Side-chain swaps in a minibinder against a ParE-like toxin

The target, a bacterial ParE-like toxin domain-containing protein: MKHTASARFWDCLEKLPAEIRSLARRNFALLRVDPAHPSLQLKPLGAARVYSVRVGLHYRALGLRVDGGVHWFWIGSHAEYDKLVG

The starting minibinder, 94 residues long: QNENEKLASPKNVRAYARILIKAHGFKDEKALEKVLDKIEKFYEEVLKRGDEKLFEFASQALKKRFIEEDKLTKESVENVFENMRDEVKKRLKQ

In silico complex, binder last:
């Protein structure tokens, strides 16, 4: 399964604390080799086929299921995530 | 539920479109709901045709348009939907 990221995702990432930016890059690398790793909690959001992963205790990333993989378009705090997904 | 609803449904398309548009920074909730209404209604029309491949084509066209847009405004969100609709209409004539 391919994982790509949009310009929007990188813009969102650059606004985050340095520790979280580093953790997100490590989680992205882990996602490519072990997507079932418990720390990731990779899961689809309902039947909408938006995927969610954890980035540490307080952050999450969102991706859109596309042909052949997931295209990641957003990362932010868990509070912002709750407002997006509801 | 019918077989098309198991793969995708108009309400599921509305739900992920909402997440996508909001995650791109769109903040006009009234305009958002109007576009989402148009999206859901269009997918209901596609679903009534019973053509699973057409529904999937429309879904991929919508995702492609959202992926190509880095920043969404009221006008660009409406254009994304209309361009997707036009692509589906062209496929219907083939």
């Amino acid at each position: 399964m391919k994982h790509t990221a949009s310009a929007r995702f990188w813009d969102c990432l650059e606004k985050l604390p340095a520790e979280i930016r580093s953790l997100a890059r490590r989680n992205f690398a882990l996602l490519r080799v072990d997507p079932a790793h418990p720390s990731l909690q990779l899961k689809p959001l309902g039947a909408a086929r938006v995927y969610s992963v954890r980035v540490g205790l307080h952050y999450r990333a969102l991706g859109l299921r596309v042909d052949g993989g997931v295209h990641w378009f957003w990362i932010g705090s868990h509070a912002e995530y709750d407002k997006l997904v509801g | 539920q019918n077989e098309n609803e198991k793969l995708a449904s108009p309400k599921n398309v509305r739900a992920y479109a909402r997440i996508l548009i909001k995650a791109h920074g769109f903040k006009d909730e009234k305009a958002l709901e109007k576009v989402l209404d148009k999206i859901e209604k269009f997918y209901e029309e596609v679903l009534k045709r019973g053509d699973e491949k057409l529904f999937e084509f429309a879904s991929q066209a919508l995702k492609k348009r959202f992926i190509e847009e880095d920043k969404l405004t009221k006008e660009s969100v409406e254009n994304v939907f209309e361009n997707m609709r036009d692509e589906v209409k062209k496929r219907l004539k083939q």

The site centred on a hydrophobic patch formed by the target's strand residues V50, L64, F73 and W74, bordered by a loop carrying A47, A48 and R49 and by helices carrying R8 and K83. The starting binder covered it mainly with helix 1, helped by K63 and I67 of helix 3. All structures and binding effects described here were computed, and none was measured. Each step made one swap in the parent, meaning the best design up to that point.

Step 1 was A23→Y in the binder's helix 1. The alanine sat against target F73 and W74, and its backbone hydrogen-bonded to target R8. The result was a large predicted loss, and the parent stayed. The variant could not be placed reliably on the target, so its contacts are unknown, but the ring probably had no room against those aromatic residues.

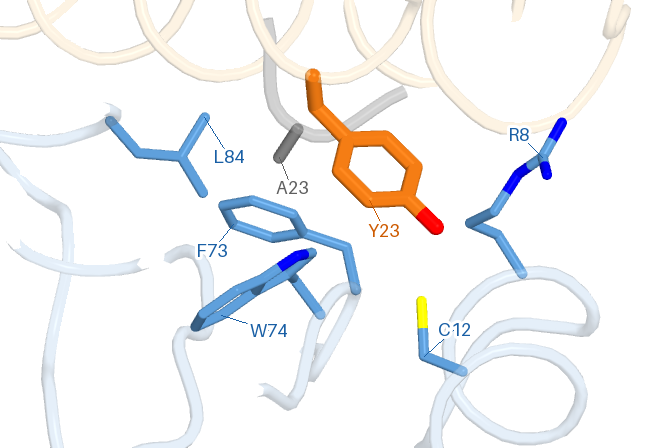
A23→Y, with the old side chain in gray, the new one in orange, and target R8, C12, F73, W74 and L84 in blue. Throughout, dashed lines are the polar contacts of just the one model drawn; the discussion ignores those that don't recur across predictions.

Step 2 tried A23→W, replacing the same methyl group beside target F73 and W74. Predicted affinity was far lower, and again no dependable bound arrangement emerged. Aromatic rings can pack well together when there is space, but here an indole would likely have pushed the helix away from the target.

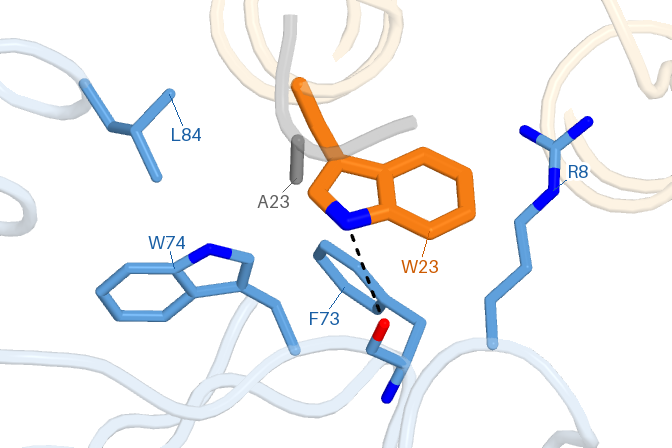
A23→W beside target R8, F73, W74 and L84.

In step 3, Y16→A replaced a helix 1 tyrosine that rested on target A48. This brought a large predicted gain, and the variant became the parent. The binder shifted, with A16 touching target A47 and A48, A15 reaching target A47, and I19 reaching target V85. Binder N12 formed a backbone-to-backbone hydrogen bond with target A48. Meanwhile, binder K63 and I67 left target L64, and I67 also left target H71. The tyrosine had probably propped helix 1 away from the loop, and the closer fit seems to have outweighed the lost helix 3 contacts.

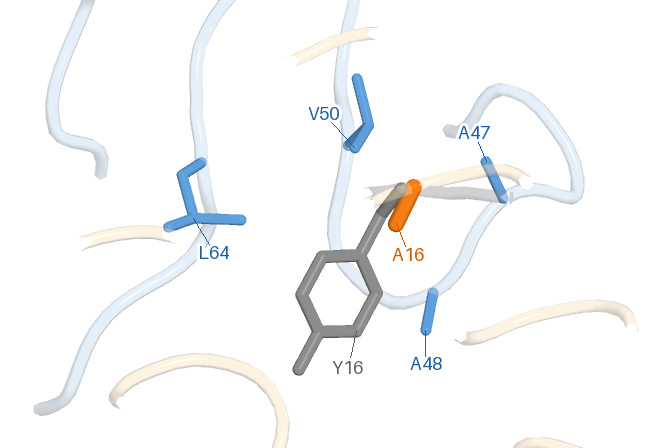
Y16→A with target A47, A48, V50 and L64.

Step 4 made L20→M, at a helix 1 leucine lying against target F73. Predicted affinity was essentially unchanged, so the leucine was kept. Methionine touched both L64 and F73 of the target, while binder I19 lost its contact with F73. The flexible chain apparently just redistributed the hydrophobic packing.

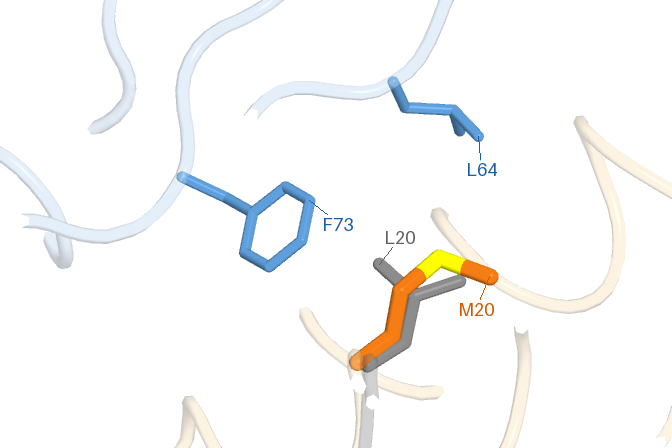
L20→M next to target L64 and F73.

Step 5 moved to the binder's helix 4 with N83→Y. The asparagine hydrogen-bonded to the backbone of target A48 and touched target R49 and L64. A large predicted loss followed. Tyrosine kept only the L64 contact, and the loop contacts gained in step 3, from binder N12 to target A48 and from binder A15 and A16 to target A47, disappeared. The bulky ring may have disturbed how the loop met helix 1.

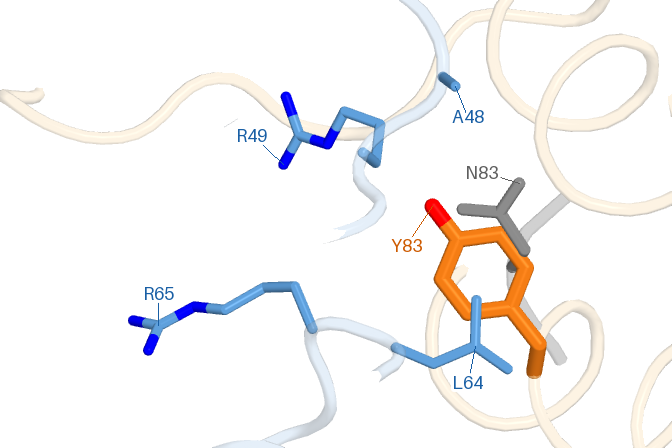
N83→Y among target A48, R49, L64 and R65.

Step 6, E87→F, replaced a helix 4 glutamate that lay along target R49 and formed a salt bridge with it. Predicted affinity came out lower than the parent's. Phenylalanine packed against target A48 and R49, and binder D86 picked up a salt bridge to that arginine. These contacts apparently did not make up for the original charge pair.

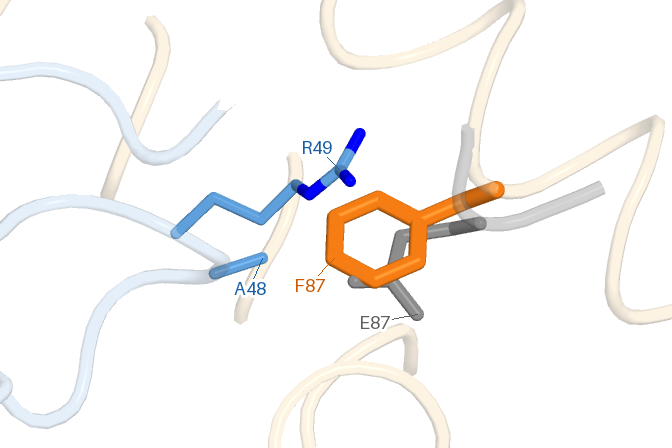
E87→F with target A48 and R49.

Step 7 was K22→I in helix 1, where the lysine hydrogen-bonded to the backbone of target K83. The swap produced a large predicted loss. Isoleucine touched target L84 and the binder shifted, bringing its K63 and I67 back to target L64 and its N12 against target A47, while the step 3 loop contacts were lost. The lysine's hydrogen bond, which a hydrocarbon side chain cannot make, probably helped hold helix 1 in position.

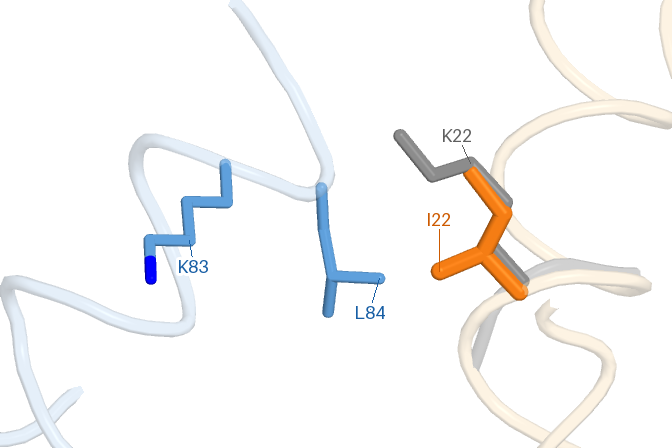
K22→I near target K83 and L84.

In step 8, I19→F changed the helix 1 residue nestled among target V50, F73 and V85. Predicted affinity fell sharply, and the modelling gave no trustworthy complex. Phenylalanine is hydrophobic too, so the likely trouble was fitting a larger, flat ring into a space that suited isoleucine.

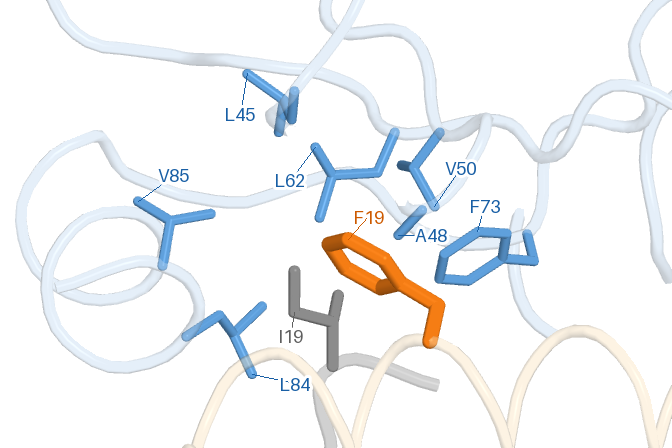
I19→F amid target residues including V50, L62, F73 and V85.

Step 9 tried V13→I, at a helix 1 valine that only grazed target A48. There was no appreciable predicted change, and the parent was retained. Isoleucine made equally little contact, while binder N12 traded its backbone hydrogen bond with target A48 for simple packing. Position 13 seems too peripheral for an extra carbon to matter.

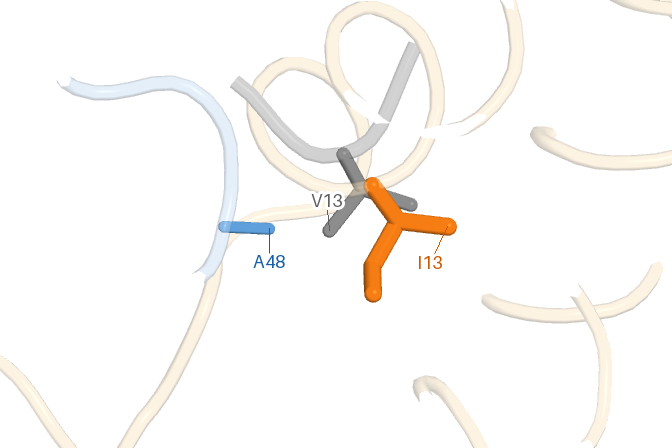
V13→I beside target A48.

Step 10 made I19→K, at the isoleucine in contact with target V50, F73 and V85. The predicted loss was large. No reliable binding geometry was found, but lysine would plausibly have had to bury its charge among nonpolar side chains, giving up water without a partner to compensate.

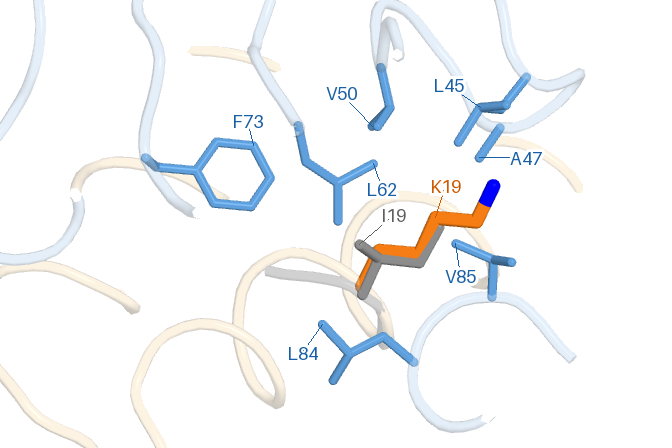
I19→K overlaid on the parent's pose, with target residues including V50, L62, F73 and V85.

Step 11, E87→D, shortened the binder's acidic side chain that paired with target R49. Predicted affinity dropped. Aspartate still touched the arginine and formed the salt bridge, yet the step 3 contacts between helix 1 and the target loop were gone. Perhaps the shorter chain could reach R49 only at the expense of the neighbouring loop residues' fit.

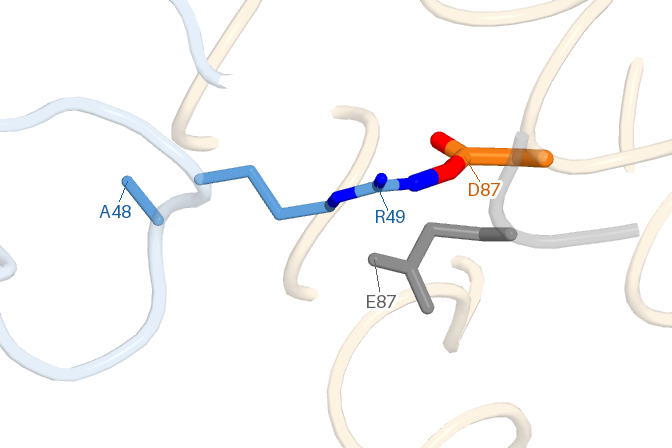
E87→D alongside target A48 and R49.

Step 12 was N83→D, at the binder asparagine that bonded to the backbone of target A48 and touched target R49 and L64. This was a predicted loss. Aspartate kept the packing and added a salt bridge to R49, but the hydrogen bond went, as did the step 3 loop contacts. A charge may sit poorly this close to the loop backbone and hydrophobic L64, even with an arginine nearby.

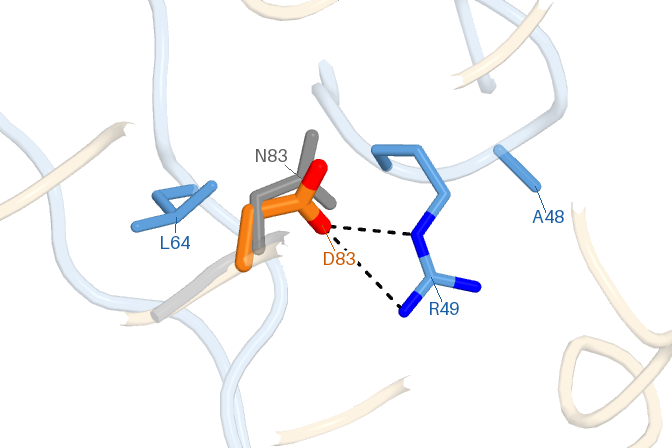
N83→D with target A48, R49 and L64.

In step 13, A23→V added two methyl groups to the binder alanine that met target F73 and W74 and bonded through its backbone to target R8. Predicted affinity was much lower. Valine touched target F73, W74 and L84 but lost the R8 hydrogen bond. Binder N12 came against target A47, and the step 3 loop contacts vanished. Together with the tyrosine and tryptophan results, this suggests that position 23 had little room beyond alanine.

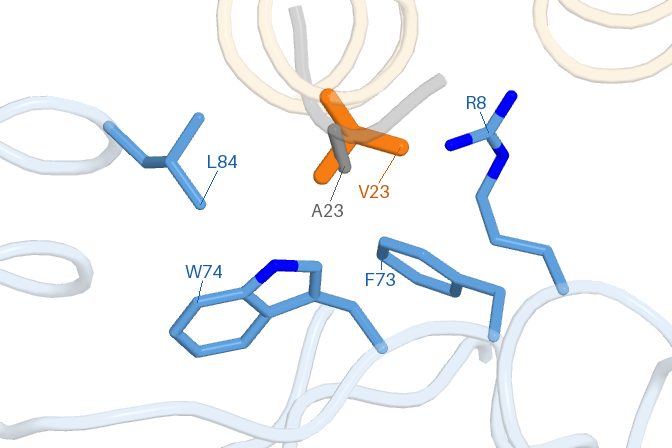
A23→V among target R8, F73, W74 and L84.

Step 14, E87→K, reversed the charge of the binder residue salt-bridged to target R49. It gave a large predicted loss. Lysine still lay against the arginine, but without the bridge, and binder N12 lost its bond to target A48 while A15 left target A47. Repulsion between positive charges would explain why this cost more than phenylalanine or aspartate had.

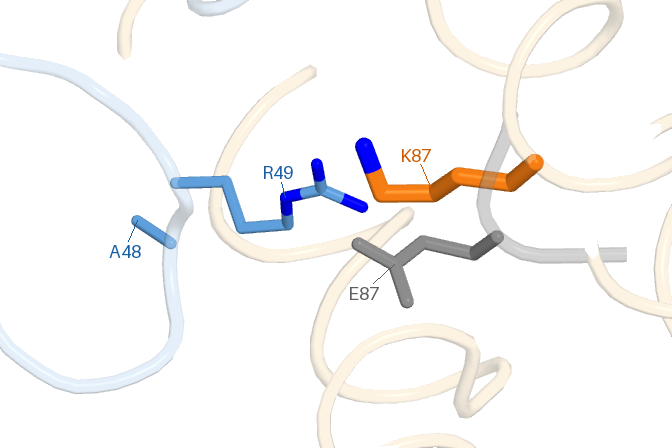
E87→K near target A48 and R49.

Step 15 tried N83→V, replacing the binder amide that hydrogen-bonded to target A48 and rested on target R49 and L64. Predicted affinity was higher, and the new parent carried Y16→A + N83→V. Valine touched only target L64, with no contacts changed elsewhere, so the contacts alone do not explain the gain. A compact nonpolar group probably suited L64 while sparing the loop contacts that tyrosine and aspartate had disrupted.

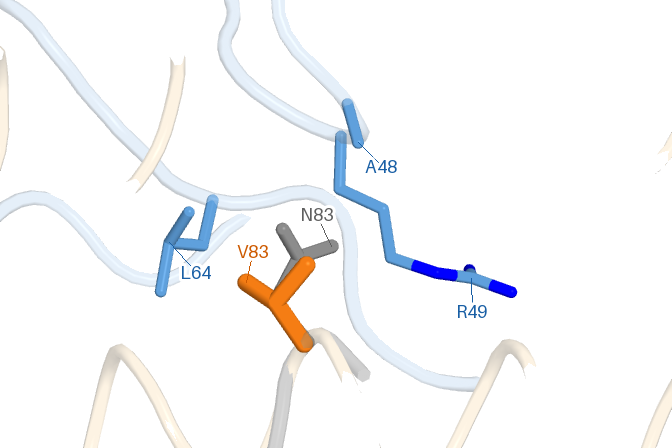
N83→V beside target A48, R49 and L64.

Step 16 was D86→L in helix 4. In this parent, the aspartate touched target R49 and formed a salt bridge with it. The swap yielded a predicted gain and was kept. Leucine packed against target R49 and V66, binder K89 formed a salt bridge with target D67, and binder N12 added packing on target A48. With binder E87 still pairing with R49, position 86 was probably more useful for extending the hydrophobic contact.

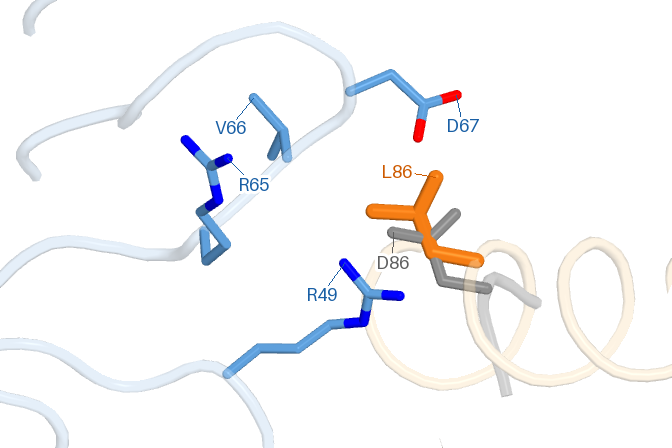
D86→L with target R49, R65, V66 and D67.

The best design overall was Y16→A + N83→V + D86→L, with a confidently modelled interface and a large predicted gain over the start. Its sequence: QNENEKLASPKNVRAAARILIKAHGFKDEKALEKVLDKIEKFYEEVLKRGDEKLFEFASQALKKRFIEEDKLTKESVENVFEVMRLEVKKRLKQ

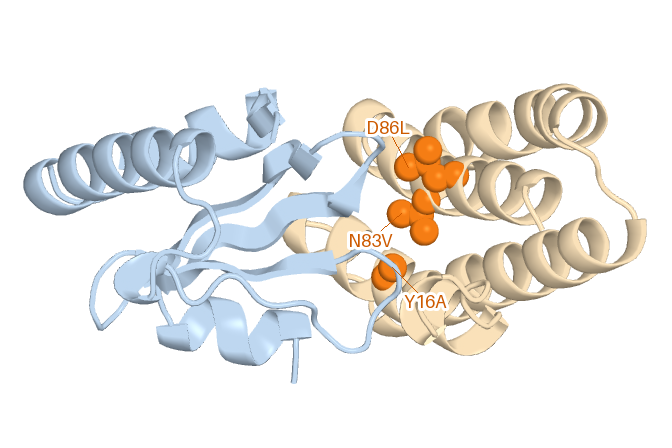
The whole final complex, with the target in pale blue, the binder in pale orange, and the side chains from Y16→A + N83→V + D86→L as orange spheres.

For this target, the predictions favored a binder whose helix 1 lay close against the hydrophobic strands and the adjoining loop. That meant alanine at binder positions 16 and 23, isoleucine at 19 among target V50, F73 and V85, and leucine or methionine at 20. Hydrogen bonds lined the edges, from binder N12 to target A48, K22 to target K83, and A23 to target R8. On helix 4, the predictions favored a compact hydrophobic residue at 83 against target L64, leucine at 86 reaching target V66, and glutamate at 87 pairing with target R49.

The predicted liabilities in the binder were bulk at 16 or 23, a ring or a charge at 19 or 83, a nonpolar replacement for K22, and a shorter, neutral or positive residue at 87. Many of the variants with lower predicted affinity gave up contacts with target A47 and A48, so a new local contact is best judged by whether helix 1 stays seated against that loop.